# Mutating a nanobody against a G39P domain protein

The target was the replicative helicase inhibitor G39P N-terminal domain-containing protein from an unclassified Curtobacterium.

Target sequence: MNQTEVAKLLTVASAIDNRTVSDEQVIAWHAALRHLPFEVAQEALVRHFRDSTEYLLPGHISKQAKVIRAEQEREARIRRQIEPPRPITLDRPALEAETAQWTAFYRQHPEQRALDAGRVP

Starting nanobody, numbered sequentially along the chain: QVQLQESGGGLVQPGGSLRLSCAASGDTSGIISMGWYRQAPGHQRELVAVKFSNGLILYTESVKGRFTISRDNARKMVYLQMNSLKPEDTAVYYCNAEVFGGLSSPNLFYDYWGQGTQVTVSS

Here is the predicted structure of the unmutated complex.
């Protein structure tokens, strides 16, 4: 996660809790969180503001990031056990796009993944 | 839902100046940053400058002291004043706006891009 991405997260936080954001804060937060993927840090921020009344600090992002990464690993293991249906086609790029769409769908809908995994081929 | 239109690109000699302009239209209420990226042939698109709604400004190191980003919120405009231009500044410059999608949105941020404006620095 780069400094621009940290500044985005802090700007969202400032819109919610009215904090002042400075260059020094961006540098300090970047030092604490630079190892995290931006997508994980975004989800961690969302979970914090949905579930907590605490003033957001870098440690809250780190704590939620561990939970989110564990969930992502569990979903990846399940996904490797399920392949989406493949149409017969001469166009390999279209087939790859369809597979990616099914993968994205099941990542967002784990209950539907379980239902579809029970279907007879 | 945000449309961006750049202007102000062109051909300039080394050491010269240009001012890029970007007009935002459509649903601009959720914009949290506006800025400029550039892409030279054979290179990845890179950040040049960004201004956040809370007043924070970031520049890439190679343009600090030479480029200045500014914003006119009333006119929904962002500007890039480019001074002391060098041949390595030659690129297509893209205006970017980022919108906060909300905590319940599928995406926290949405990116919008202009079509780009060519800046060429050559003798």
């Amino acid at each position: 996660m780069n400094q621009t991405e940290v500044a985005k997260l802090l700007t969202v936080a400032s819109a919610i809790d009215n904090r002042t954001v400075s260059d020094e804060q961006v540098i300090a937060w970047h030092a604490a969180l630079r190892h995290l993927p931006f997508e994980v840090a975004q989800e961690a921020l969302v979970r914090h503001f949905r579930d907590s009344t605490e003033y957001l600090l870098p440690g809250h992002i780190s704590k939620q990031a561990k939970v989110i990464r564990a969930e992502q690993e569990r979903e990846a293991r399940i996904r490797r056990q399920i392949e989406p249906p493949r149409p017969i086609t001469l166009d390999r790029p279209a087939l790859e796009a369809e597979t990616a769409q099914w993968t994205a769908f099941y990542r967002q809908h784990p209950e539907q993944r379980a239902l579809d995994a029970g279907r007879v081929p | 839902q945000v449309q961006l239109q750049e202007s102000g690109g062109g051909l300039v000699q080394p050491g010269g100046s240009l001012r890029l302009s970007c007009a935002a239209s459509g649903d601009t209420s959720g914009i949290i940053s506006m800025g400029w990226y550039r892409q030279a042939p054979g290179h990845q698109r890179e950040l040049v400058a960004v201004k956040f709604s809370n007043g924070l400004i970031l520049y890439t190191e190679s343009v600090k002291g030479r480029f200045t980003i500014s914003r006119d919120n009333a006119r929904k405009m962002v500007y890039l004043q480019m001074n002391s231009l060098k041949p390595e500044d030659t690129a297509v410059y893209y205006c970017n706006a980022e919108v906060f999608g909300g905590l319940s949105s599928p995406n926290l941020f949405y990116d919008y891009w202009g079509q780009g404006t060519q800046v060429t620095v050559s003798s």

Every structure and binding effect described here was predicted by computation, and none was measured.

## Step 1: F100V and L103M

When F100V and L103M were introduced, predicted binding weakened sharply against the incumbent, the best design so far, which here was the starting nanobody. In its CDR3 loop, Phe100 had rested on target Val12, while Leu103 lay against target Ile16 and Val46 and made a backbone hydrogen bond to Arg50. The variant could not be placed reliably. A smaller valine and a more flexible methionine may have fitted this hydrophobic surface poorly.

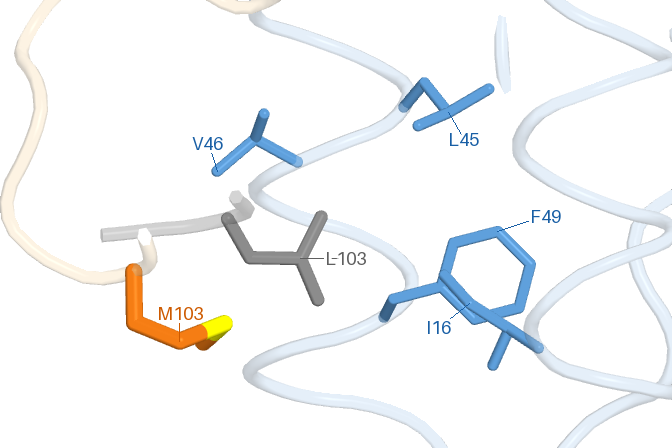
L103M laid onto the incumbent's pose, with the old side chain gray, the new one orange, and target Ile16, Leu45, Val46 and Phe49 blue. Dashes in these pictures mark polar contacts in a single prediction; the discussion ignores those that don't recur across predictions.

## Step 2: F52W and L108Q

F52W and L108Q left the modelled hold much looser than the incumbent's. In CDR2, Trp52 kept target Ala7 but exchanged Lys8 for Thr4 and Thr11. In CDR3, polar Gln108 gave up leucine's packing against target Gln42 and Val46. Binder Pro106 picked up contacts along that helix, evidently without making up the difference.

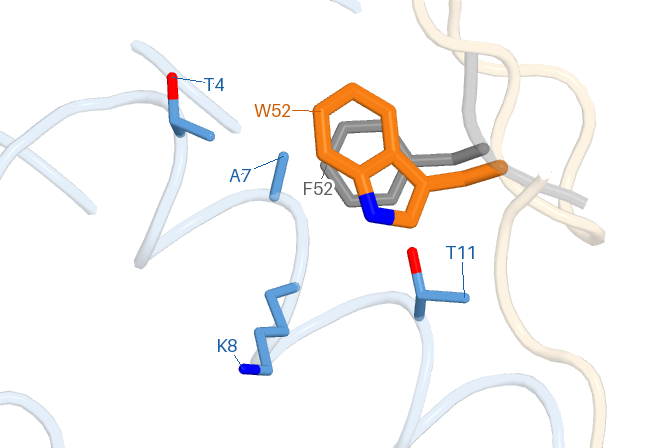
F52W beside target Thr4, Ala7, Lys8 and Thr11.

## Step 3: I57N and F109W

Introduced together, I57N and F109W were a major setback for predicted binding. Binder Ile57 had only grazed target Asp23, whereas Phe109, in CDR3, had nestled among target Lys8, Leu9, Val12, Phe38 and Gln42. No dependable pose emerged. Tryptophan may have been too bulky there, although the CDR2 mutation could also have contributed.

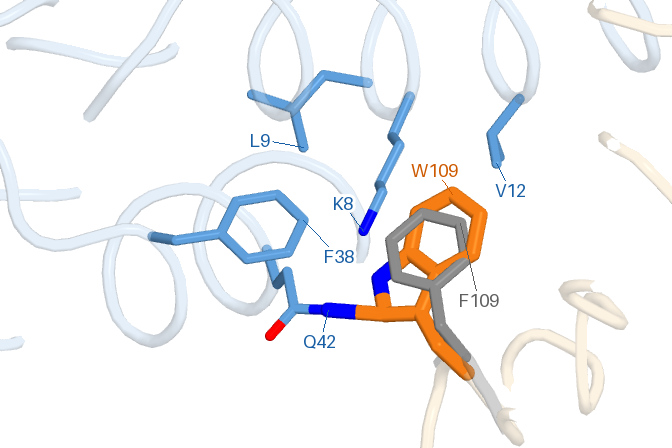
F109W among target Lys8, Leu9, Val12, Phe38 and Gln42.

## Step 4: L103Q and F109I

With L103Q and F109I applied, computed binding was greatly reduced. One mutation put a polar amide where leucine had met target Ile16 and Val46, and the other removed the ring that reached target Leu9 and Phe38. The variant's position was uncertain, and the two effects could not be separated.

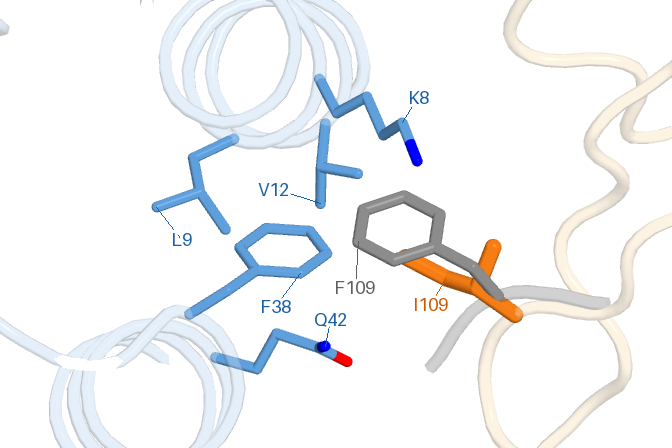
F109I laid onto the incumbent's pose, near target Lys8, Leu9, Val12 and Phe38.

## Step 5: L103I

On its own, L103I severely impaired predicted binding. The pose shifted, and Ile103 kept target Ile16 but lost Val46 and the backbone hydrogen bond to Arg50. Isoleucine is as greasy as leucine but branches closer to the backbone, which suggested that shape mattered at this position.

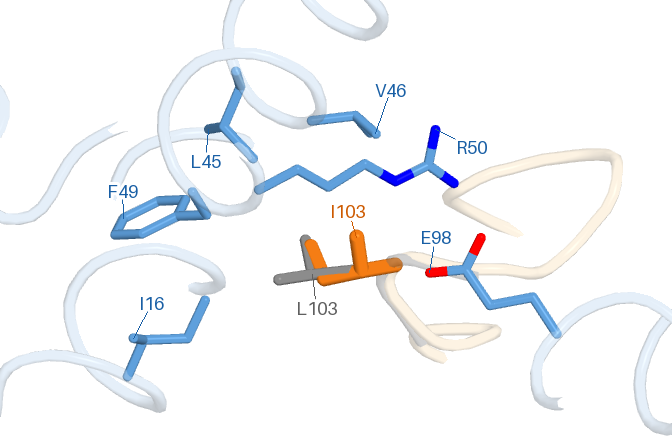
L103I with the old binder laid onto the new pose, near target Ile16, Val46, Phe49 and Arg50.

## Step 6: L56M and S104T

The variant with L56M and S104T showed a large loss in predicted affinity. In CDR2, Met56 stayed against target Ala7 and Val26 but traded Asp23 for Val21. In CDR3, Ser104 had brushed target Arg50, and threonine made no lasting contact. These modest differences did not reveal which mutation was responsible.

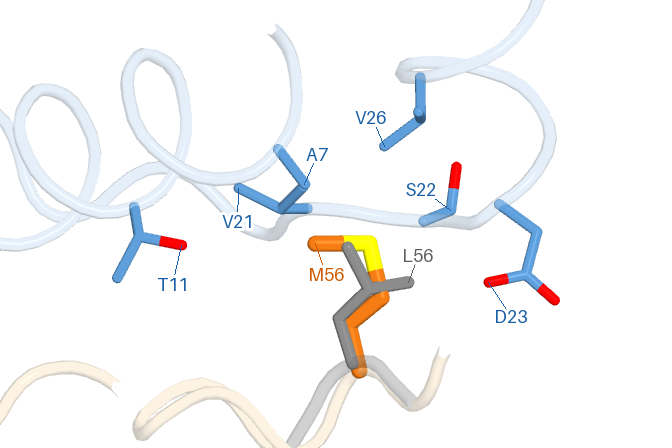
L56M beside target Ala7, Val21, Asp23 and Val26.

## Step 7: L56M

When L56M was introduced alone, modelled binding again weakened sharply, so the loss did not require S104T. The same exchange of target Asp23 for Val21 appeared. Methionine's flexible chain may have been costlier to hold in place than leucine, but the contacts did not explain so large an effect.

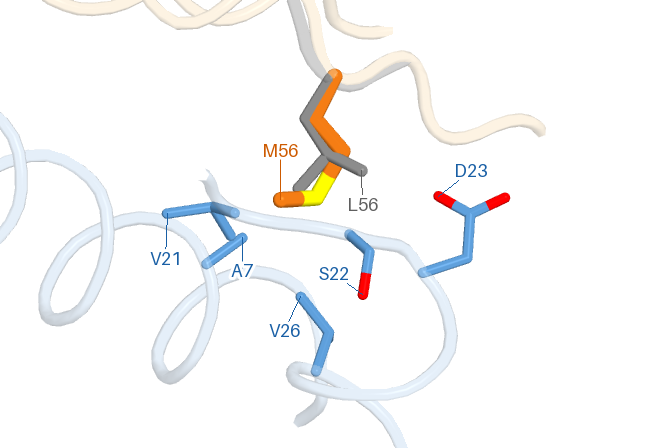
L56M with the old binder laid onto the new pose, near target Ala7, Val21, Asp23 and Val26.

## Step 8: L108Y

L108Y left the predicted hold about as it was, and the incumbent stayed. Tyr108 preserved leucine's contacts with target Gln42 and Val46, and added packing and a hydrogen bond to Glu43 as the pose shifted. A new hydrogen bond must repay the cost of taking its partners from water, which may be why it brought no clear gain.

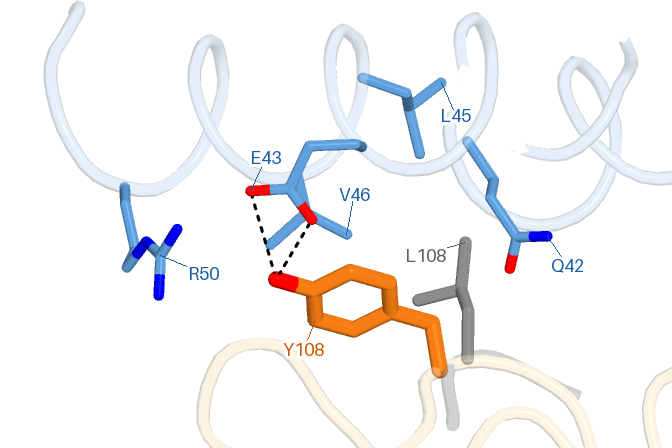
L108Y beside target Gln42, Glu43 and Val46.

## Step 9: F52L and N54S

Together, F52L and N54S were a large setback for computed binding. Ser54 retained asparagine's hydrogen bond to target Thr11 and its packing against Thr11 and Val21. Leu52 kept target Ala7 but no longer reached Lys8. Elsewhere, binder Leu56 lost target Ala7 and Val26, and binder Leu108 lost target Val46, so shrinking this CDR2 pair seemed to loosen the wider interface.

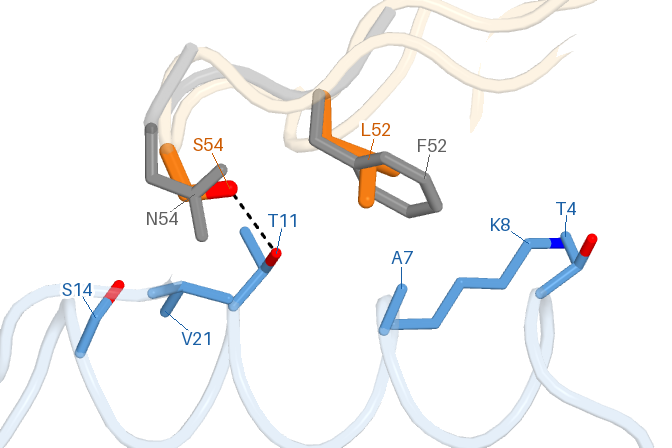
F52L and N54S near target Ala7, Lys8, Thr11 and Val21.

## Step 10: N54R and S104Q

With N54R and S104Q applied, expected binding was much reduced, and no trustworthy pose was found. Binder Asn54 had hydrogen-bonded to target Thr11, while Ser104 had only skimmed target Arg50. A long, charged arginine may have been hard to accommodate beside Thr11, though it was not tested alone.

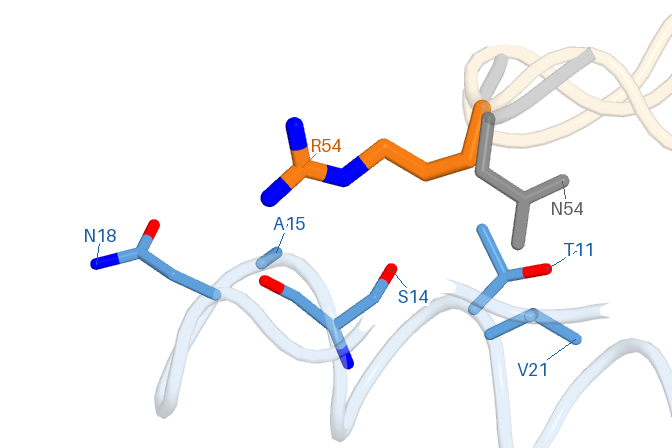
N54R laid onto the incumbent's pose, near target Thr11, Ser14 and Val21.

## Step 11: V50F

V50F badly impaired predicted binding. Binder Val50, in CDR2, had lightly touched target Thr4, yet the larger phenylalanine found no consistent contact. Binder Leu103 also lost its backbone hydrogen bond to target Arg50, suggesting that the added bulk disturbed the interface indirectly.

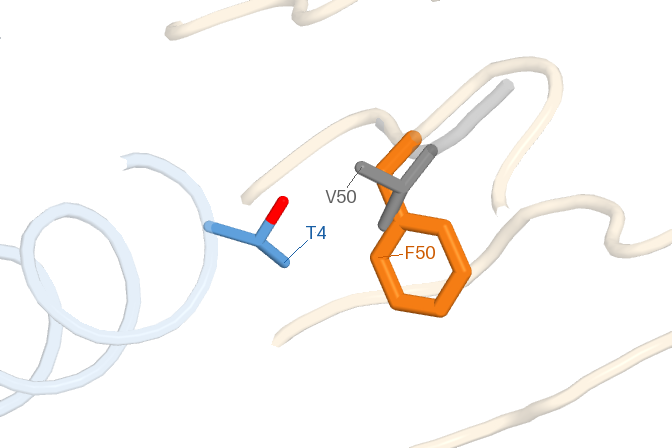
V50F beside target Thr4.

## Step 12: F100E and F109I

The variant with F100E and F109I suffered a large loss in computed affinity and could not be positioned with confidence. Both original rings had leaned on target Val12. Removing them while putting a charge beside that nonpolar residue plausibly spoiled the packing, but neither mutation could be blamed individually.

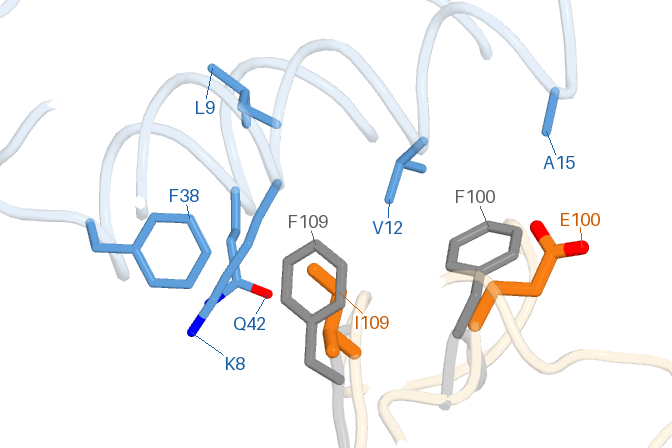
F100E and F109I near target Lys8, Val12, Ala15 and Phe38.

## Step 13: L103Q

When L103Q was introduced alone, predicted binding weakened drastically, again without a reliable pose. Glutamine's amide was presumably a poor partner for target Ile16 and Val46, which leucine had covered. Together with L103I, this suggested that the site favored both leucine's hydrophobicity and its shape.

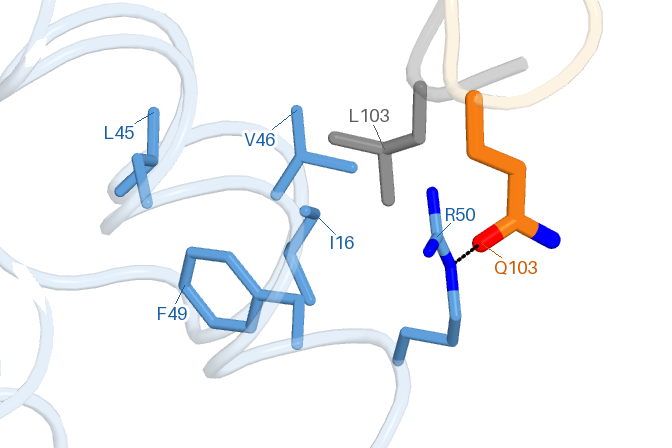
L103Q among target Ile16, Val46, Phe49 and Arg50.

## Step 14: E98D

E98D left the modelled hold tighter, and this variant became the incumbent. In CDR3, Asp98 packed against target Lys8 and formed a salt bridge with it, just as glutamate had. The contacts therefore did not explain the gain. Perhaps the shorter side chain held the same charge in place with less flexibility to surrender.

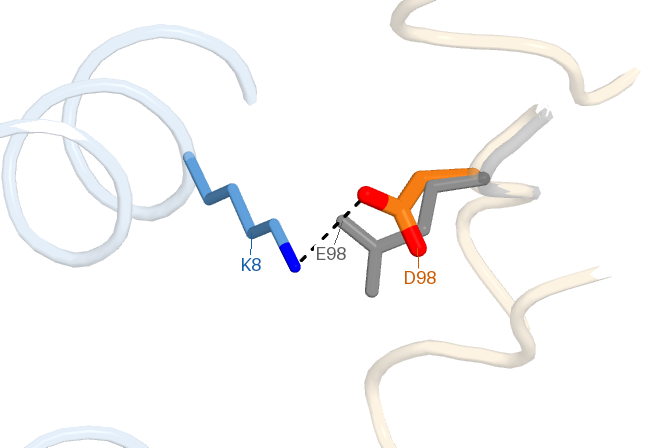
E98D beside target Lys8.

## Step 15: N54V

Added to the E98D incumbent, N54V was an improvement for predicted binding and was carried forward. In that incumbent, Asn54 had offered a hydrogen bond to target Thr11. Valine gave this up and packed against Thr11 and Val21. A compact nonpolar group may have suited their methyl groups better than an amide did.

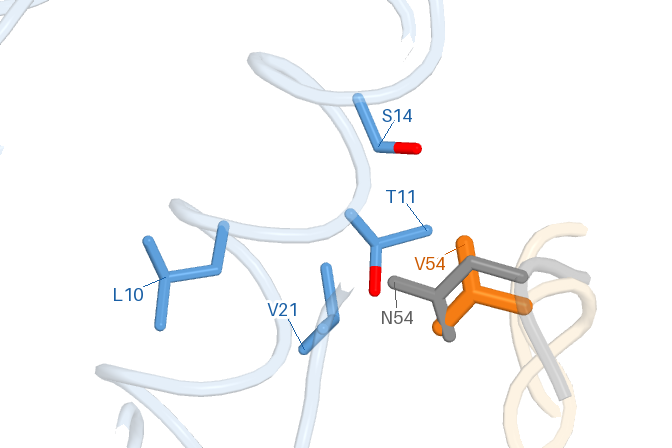
N54V near target Leu10, Thr11, Ser14 and Val21.

## Step 16: L58F and F109L

With L58F and F109L applied on top of E98D and N54V, computed binding was enhanced, and both mutations were kept. In CDR2, Phe58 settled against target Gln3, Thr4 and Ala7, which leucine had only grazed in the incumbent. Leu109 retained target Lys8 and Val12 but relinquished Leu9, Phe38 and Gln42. Binder Leu56 also gained packing against target Ala7, Val21 and Ser22. Closer CDR2 packing may have outweighed the reduced reach at 109, but neither mutation was isolated.

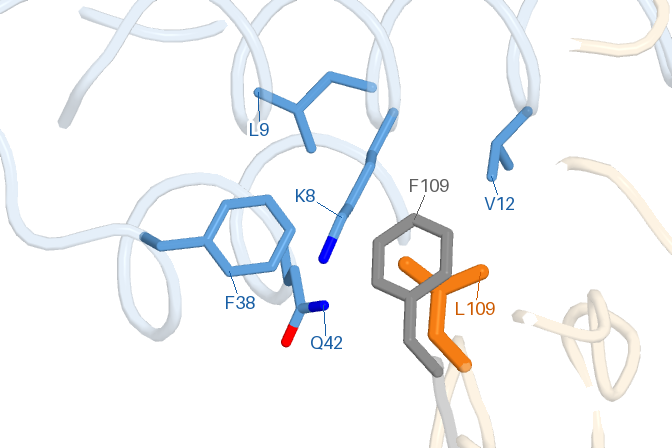
F109L among target Lys8, Leu9, Val12, Phe38 and Gln42.

## The design with N54V, L58F, E98D and F109L

The best design overall carried these four mutations. It was predicted to bind far better than the starting nanobody, and its interface was modelled with confidence.

Final sequence: QVQLQESGGGLVQPGGSLRLSCAASGDTSGIISMGWYRQAPGHQRELVAVKFSVGLIFYTESVKGRFTISRDNARKMVYLQMNSLKPEDTAVYYCNADVFGGLSSPNLLYDYWGQGTQVTVSS

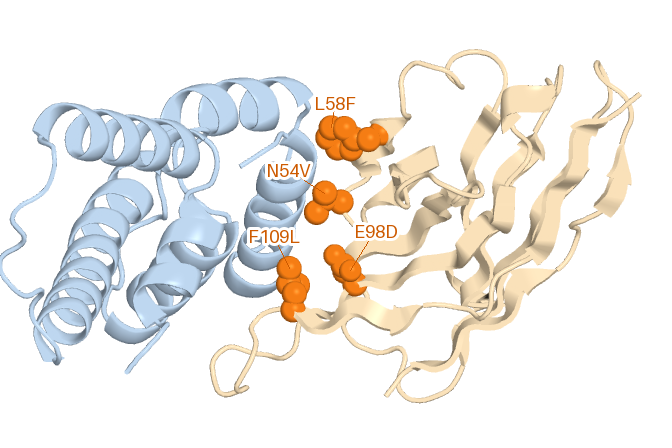
The whole final complex, with the target pale blue, the binder pale orange, and the side chains that differ from the start as orange spheres.

## What this target wanted from a binder

The predictions favored a largely hydrophobic interface, with a short acidic side chain, binder Asp98, paired to target Lys8. In CDR3, they favored an aromatic Phe100 over target Val12, Ala15 and Ile16, and specifically leucine at 103, against target Ile16, Val46 and Phe49 with a backbone hydrogen bond to Arg50. Binder position 108 accepted leucine or tyrosine beside target Gln42 and Val46. Position 109 covered target Lys8 and Val12 with phenylalanine or, alongside L58F, leucine.

In CDR2, the favored arrangement placed the rings of Phe52 and Phe58 along the target's first helix, a small nonpolar Val54 against target Thr11 and Val21, and Leu56 against target Ala7 and the stretch from Val21 to Asp23. Ile32 in CDR1, never mutated, also met target Lys8 and Thr11.

Among single mutations in the binder, the predictions argued against glutamine or isoleucine at 103, methionine at 56 and phenylalanine at 50. The warnings against replacing Phe52 or Phe100, or placing arginine at 54, glutamine at 108, or tryptophan or isoleucine at 109, were less certain because they came only from paired mutations. Overall, the predictions appeared to favor well-fitted nonpolar side chains over additional hydrogen bonds.